The target is a DUF4258 domain-containing protein.

Target sequence: MACATKHGRDRLRKRNGLNHKSIDRIVEKVYRDGLQHGETTGRLNKWITKLYFSNKTADSIRIYGDKAYIFTGSLLITVLQVPNNLLDIVKIDKKRKKDRMQDINR

Starting binder sequence: MEEAFEQADSLEREIRILLAESGGEDARLFRKMLNLLRIGRNAIREAEDLAEKSEEDEEEFEYLLSQAIEDFEDNLELFREKLQEYYFNQ

Predicted complex (target, then binder):
Amino acid sequence: MACATKHGRDRLRKRNGLNHKSIDRIVEKVYRDGLQHGETTGRLNKWITKLYFSNKTADSIRIYGDKAYIFTGSLLITVLQVPNNLLDIVKIDKKRKKDRMQDINR
Amino acid sequence: MEEAFEQADSLEREIRILLAESGGEDARLFRKMLNLLRIGRNAIREAEDLAEKSEEDEEEFEYLLSQAIEDFEDNLELFREKLQEYYFNQ
Repeated sequence: MACATKHGRDRLRKRNGLNHKSIDRIVEKVYRDGLQHGETTGRLNKWITKLYFSNKTADSIRIYGDKAYIFTGSLLITVLQVPNNLLDIVKIDKKRKKDRMQDINR
Repeated sequence: MEEAFEQADSLEREIRILLAESGGEDARLFRKMLNLLRIGRNAIREAEDLAEKSEEDEEEFEYLLSQAIEDFEDNLELFREKLQEYYFNQ
């Protein structure tokens, strides 16, 4: 079960405008459904890789919507805005993930 | 792709030696490099498997495979740069 630190919840509210009741549901959905590092390509992959190494305690990152969510284990540490010039790649990589999940027949 | 995996194996061996001799922030850096190598290899193998099994979308999956390989090779170069920085600061 994914959850967030106090810092992660505060950044999530600030950057996303979400109320308290939604936070835990969103964090769990992001952890479960968000794009993972290996599911990103091109310039988005390069940007995620820089984030991965710049956040000393981070062990995973998820892209969900227009935000990057940084985790240690299942604990959300912080949330960052994906640069606008990378959002088209987010859409492409998200569609590829959706298509892969349908093809696996799970 | 075979050359990239051989280069990655060599780099992984170097990183594992450094990890065994390090602690703290350095050990964390090396573990993260190893994790990203694993992630990259898995992404390539998944793309390769899809390209081999899908005849209807073969061109799309071959493009995805070449992209995964390019991203992996770019990450290998990034790791070499970070190791050069590490050695310089010793």

All structures and outcomes here come from computed predictions, not from measurements.

The first trial makes the binder replacements Tyr63Trp, Asp71Gln, Asn75Ser and Lys82Tyr. Predicted binding is far worse than that of the template, the best design so far. In the template, Asp71 hydrogen-bonds to the backbone of target Gly42 and rests against target Asn45, Lys82 lies on target Phe53, and Tyr63 and Asn75 only graze the target. The variant cannot be placed reliably, so no single replacement can be blamed.

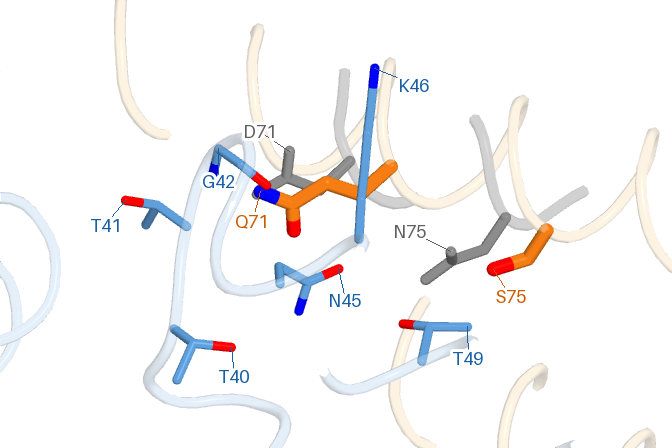
Asp71Gln and Asn75Ser near target Gly42, Asn45 and Thr49, with old side chains gray, new ones orange and target residues blue. In every panel, a dashed line is a polar contact in that particular model; only those that persist from model to model count as bonds in the text.

With Leu36Gln, Phe61Asn, Asp71Tyr and Lys82Phe, the modelled interaction is strongly disfavoured. Leu36, on the binder's second helix, sits against target His37, Tyr52 and Phe53, and a polar glutamine plausibly suits those rings less well. That remains a guess, since the contacts at 71 and 82 are altered too and no dependable complex emerges.

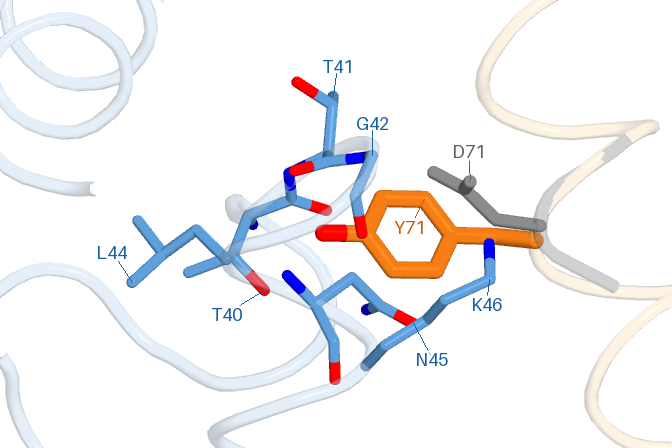
Asp71Tyr, laid onto the template's pose, near target Thr41, Gly42 and Asn45.

Predicted affinity after Arg28Asp, Ala43Asn, Asp74Gly and Lys82Asn stands far below that of the template. Arg28 originally reaches the backbone of target Lys56, and Asp74 forms a salt bridge with target Lys46. Aspartate is much shorter than arginine, while glycine gives up the charge and tends to loosen a helix. Either could matter, but the variant's position is too uncertain to tell.

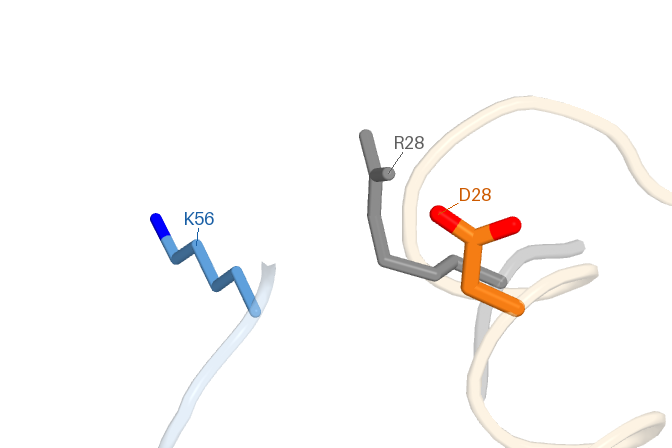
Arg28Asp beside target Lys56.

The next trial combines Leu29Phe, Leu64Ser, Asp71Met and Phe79Leu, which together neither help nor hurt predicted binding appreciably. Positions 29 and 79 stay against target Phe53, suggesting that it accepts either aliphatic or aromatic partners there. Met71 gives up the hydrogen bond to target Gly42 and lies against target Thr41 and Asn45, so that bond appears dispensable in this setting. Binder Leu36 shifts from target His37 and Tyr52 toward Thr49. The template is kept.

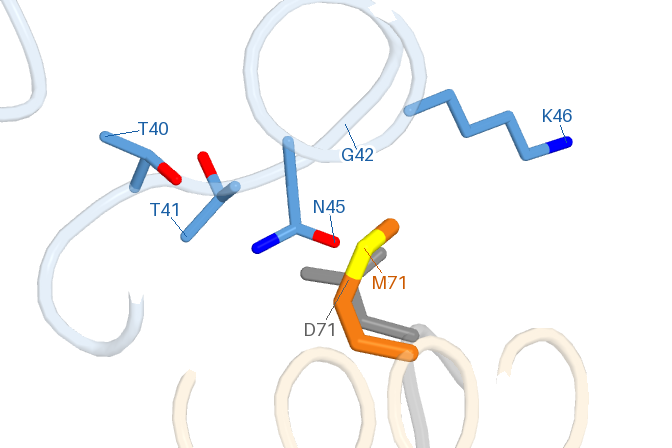
Asp71Met near target Thr41, Gly42 and Asn45.

For the variant carrying Arg28Glu, Lys32Tyr, Leu50Tyr and Asn75His, predicted affinity drops steeply. The template's Lys32 lies along target Tyr52 and Phe53 and hydrogen-bonds to the backbone of target Tyr52, Asn55 and Ala58. A rigid tyrosine is unlikely to reproduce that arrangement. With no trustworthy structure, however, its effect cannot be separated from the charge reversal at 28 or the other replacements.

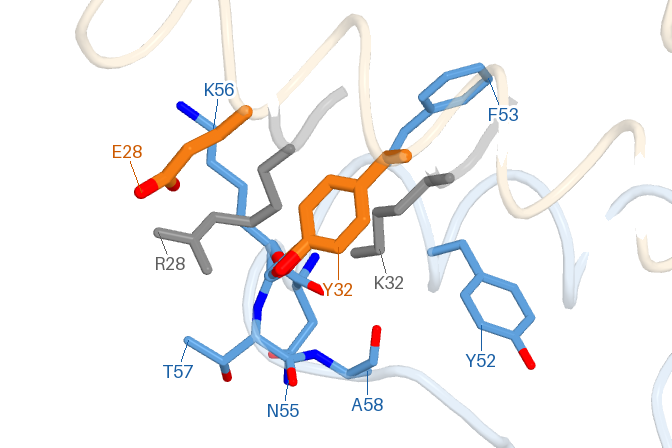
Lys32Tyr and Arg28Glu near target Tyr52, Phe53, Asn55, Lys56 and Ala58.

After Leu36Gln, Ile39Ser, Ala43Asn and Asp71Thr, computed binding is far weaker than the template's. Ile39 and Ala43 only brush the target around Gly38, but together with Leu36 they form a nonpolar stripe on the second helix that now turns polar. The model finds no convincing placement. Both variants containing Leu36Gln have fared badly, though neither isolates it.

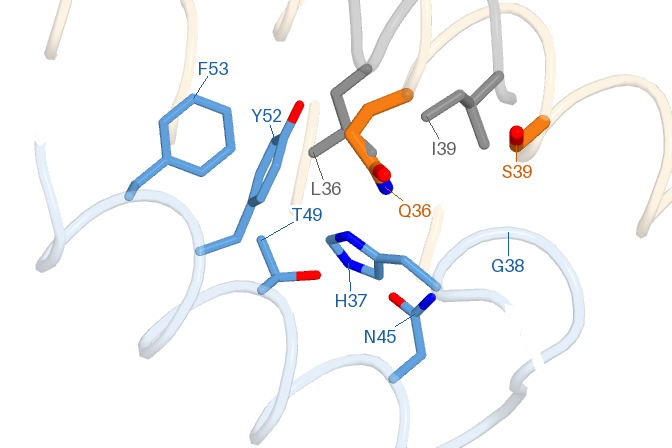
Leu36Gln and Ile39Ser near target His37, Gly38, Tyr52 and Phe53.

Under Lys82Met alone, interaction with the target is predicted to be favoured. Both side chains, on the binder's third helix, lie against target Phe53, so the contacts themselves do not explain the gain. Methionine probably offers the ring similar reach and flexibility without bringing a charge into a hydrophobic cluster. This variant becomes the template.

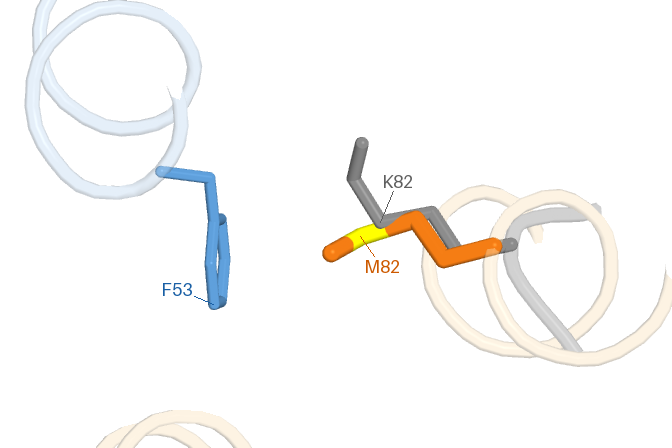
Lys82Met beside target Phe53.

Modelled affinity after Asp71Pro falls far below that of the new template. Proline still meets target Asn45 but loses the contact with target Thr41 and the hydrogen bond to Gly42, and binder Leu64 leaves target Arg96. Since the Met71 variant managed without that bond, the likelier cause is proline itself, which lacks a backbone amide hydrogen and may distort the third helix.

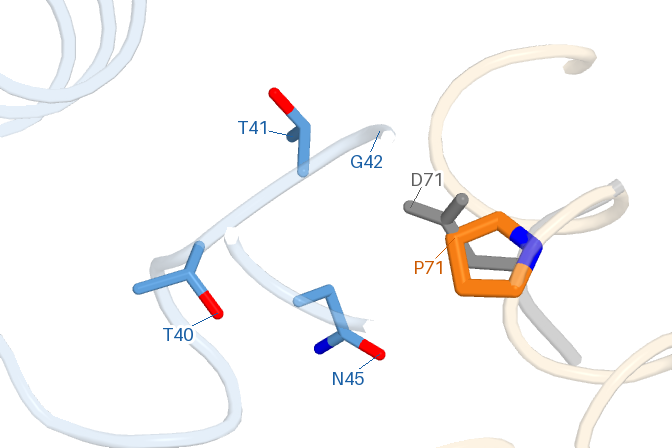
Asp71Pro near target Thr41, Gly42 and Asn45.

Another trial tests Gly23Ser, Ile39Thr, Leu78Tyr and Met82Lys, which hurt predicted binding badly. Tyr78 reaches target Thr49 and Lys50 as well as Phe53, but the restored Lys82 has no stable contact, and the backbone of binder Lys32 loses a hydrogen bond to target Tyr52. Positions 23 and 39 contribute little before or after. Undoing Lys82Met probably accounts for part of the loss, and the tyrosine may also crowd the cluster.

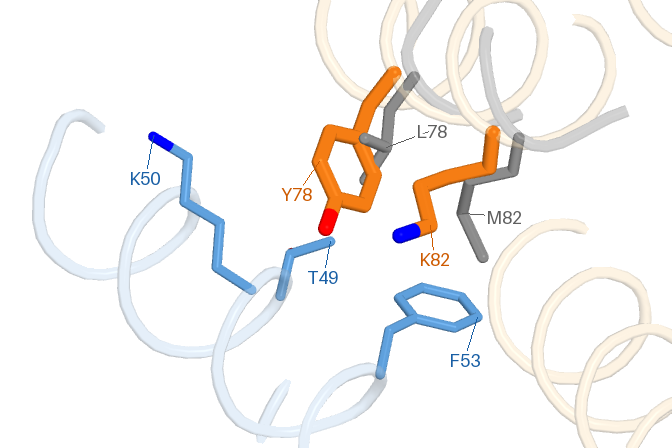
Leu78Tyr and Met82Lys near target Thr49, Lys50 and Phe53.

With Leu29Phe on its own, predicted affinity stays about the same. Phenylalanine rests against target Phe53 as leucine did, and binder Asn75 picks up a hydrogen bond to target Asn45. Position 29 seems to gain nothing from a ring over another hydrophobic side chain, and the template keeps its leucine.

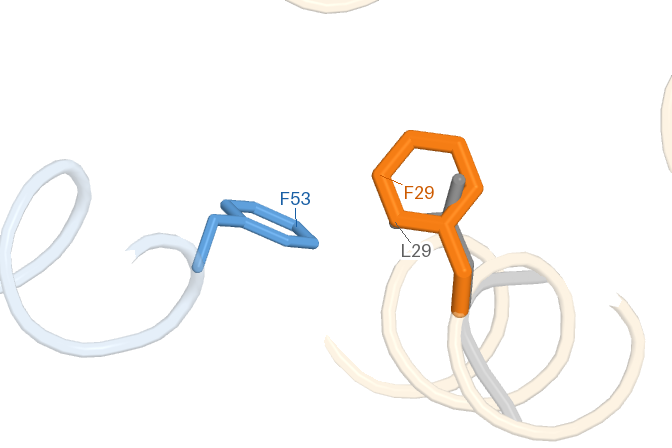
Leu29Phe beside target Phe53.

Expected binding after Glu25Asp is on par with that of the template. The shorter acid keeps the salt bridge to target Lys56, presumably because the flexible lysine can adjust. Binder Lys32 adds a hydrogen bond to the backbone of that same residue, with no clear benefit. The template is unchanged.

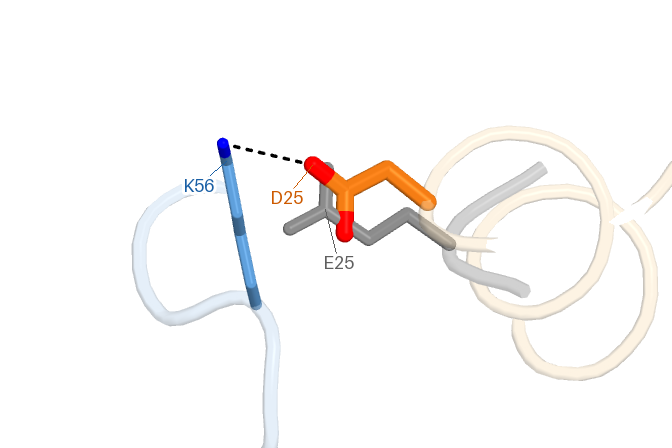
Glu25Asp beside target Lys56.

Under Lys32Met, Asn35Leu, Ala43His and Asp74Gln, the computed interaction is heavily disfavoured. Methionine and leucine cannot supply the side-chain hydrogen bonds that Lys32 and Asn35 make around target Tyr52, and glutamine cannot form Asp74's salt bridge with target Lys46. These polar losses are a plausible cause, although the predicted complex is too uncertain to apportion it.

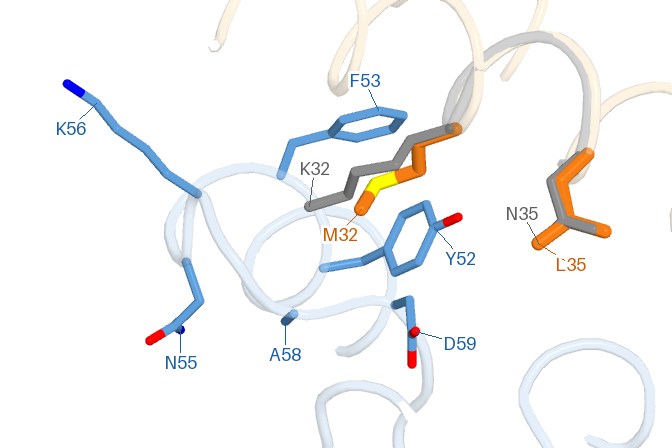
Lys32Met and Asn35Leu, laid onto the template's pose, near target Tyr52, Phe53, Asn55 and Ala58.

Predicted affinity after Lys32Asn alone stands far below the template's. Asparagine still bonds to the backbone of target Tyr52 and Ala58 and touches Phe53, but it no longer reaches Asn55 or lies along Tyr52. The binder's backbone at 32 and its Asn35 also lose their hydrogen bonds to target Tyr52, and new bonds from Asn75 to target Asn45 and Thr49 do not compensate. The site appears to need both lysine's long hydrocarbon stem and its charged tip, which fits the poor results of the Tyr32 and Met32 variants.

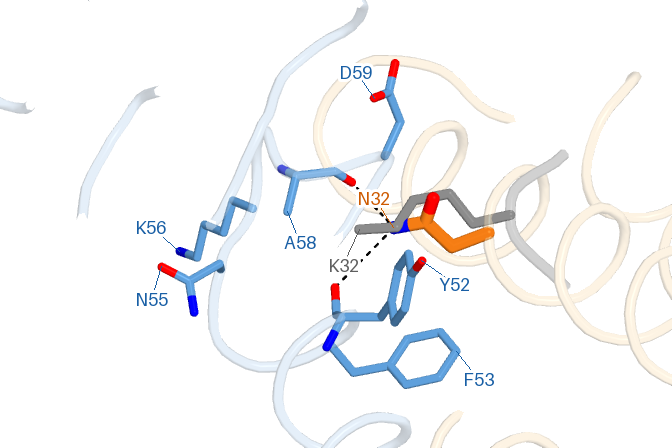
Lys32Asn near target Tyr52, Phe53, Asn55 and Ala58.

The following trial introduces Arg28Phe, Leu36Phe, Leu50Phe and Leu64Phe, which sharply weaken modelled binding. Each ring touches more of the target than its predecessor: Phe28 spreads over Lys56 to Asp59, Phe36 adds Thr49, Phe50 meets Arg100 and Ile104, and Phe64 adds Thr41. Yet Asn35 and the backbone of Lys32 again lose their hydrogen bonds to target Tyr52. The added bulk may displace the second helix, trading well-aligned bonds for less useful contact.

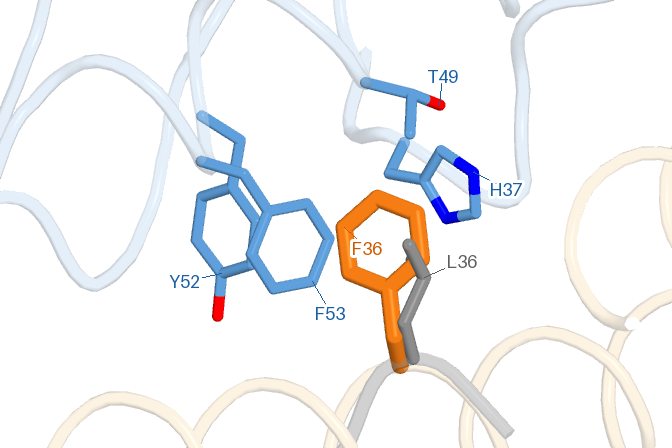
Leu36Phe among target His37, Thr49, Tyr52 and Phe53.

For Glu25Asp, Leu29Met, Ala43Arg and Phe61Arg together, predicted affinity goes up. Asp25 now touches target Lys56 without a salt bridge, Met29 stays on target Phe53, Arg43 skims target Gly38, Thr40 and Thr41, and position 61 remains out of steady contact. Binder Asp71 leaves target Asn45, and the backbone of Lys32 loses its bond to target Tyr52, so that bond is not essential. The contacts do not account for the gain. Glu25Asp was neutral alone, and the other replacements are not isolated. All four enter the template.

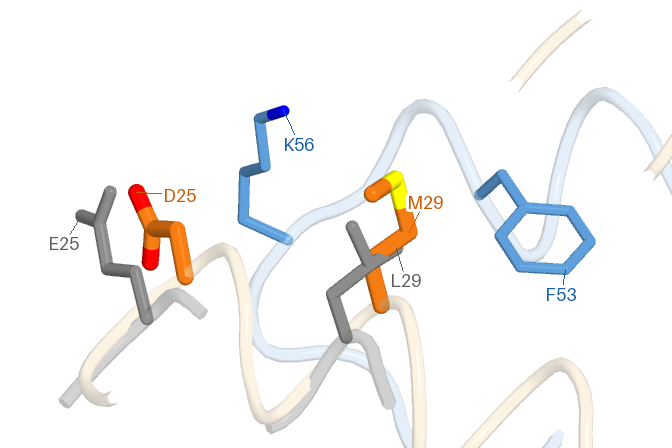
Glu25Asp and Leu29Met near target Lys56 and Phe53.

With Asn35Arg, Ile39Tyr, Leu64Ile and Asn75Leu, predicted binding is worse than that of the template. Arg35 preserves the hydrogen bond to target Tyr52, but Ile64 loses leucine's contact with target Arg96, Tyr39 no longer brushes target Gly38, and Leu75 only grazes target Thr49. Thinner contact at the edges may explain the decline, although the earlier Ser64 variant held level with little contact at that position. The template is retained.

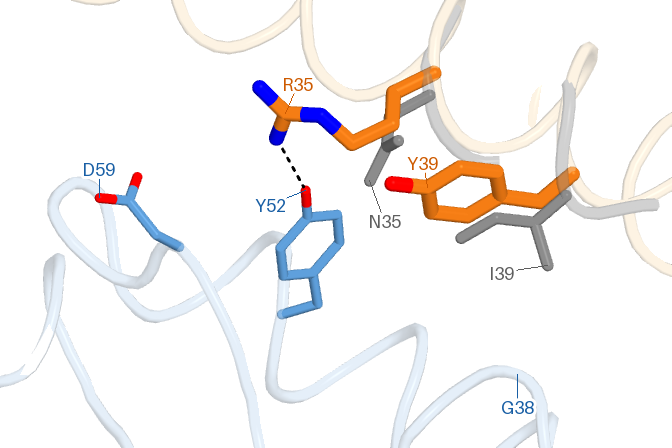
Asn35Arg and Ile39Tyr near target Tyr52, Asp59 and Gly38.

The best design overall carries Glu25Asp, Leu29Met, Ala43Arg, Phe61Arg and Lys82Met. Its interface is modelled with confidence, and it is predicted to bind far better than the starting design.

Final binder sequence: MEEAFEQADSLEREIRILLAESGGDDARMFRKMLNLLRIGRNRIREAEDLAEKSEEDEEEREYLLSQAIEDFEDNLELFREMLQEYYFNQ

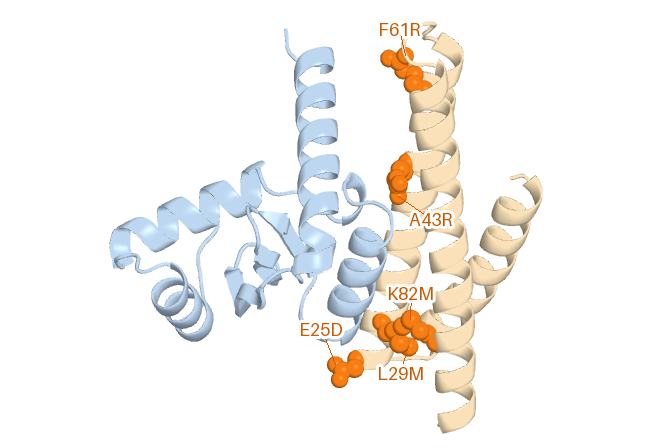
The final complex, with the target pale blue, the binder pale orange and side chains that differ from the start as orange spheres.

The predictions favour a binder that surrounds target Phe53 with hydrophobic side chains, here Met29, Met33, Leu36, Phe79 and Met82. Positions 29 and 79 appear to tolerate other hydrophobic residues, and methionine outperforms lysine at 82. Beside this cluster, they favour lysine at 32, lying along target Tyr52 and bonding to the target backbone, with a hydrogen-bonding partner for Tyr52 at 35.

Around that centre, the best model places Asp74 against target Lys46, Asp25 by target Lys56, Asp71 by the backbone of target Gly42, and Leu64 and Gln67 by target Arg96, though none is shown to be indispensable. The clearest things to avoid are shortening Lys32 to asparagine and putting proline at 71. Combined replacements also argue, less firmly, against a polar residue at 36, removing the acid at 74, and adding several bulky rings simply to touch more of the target.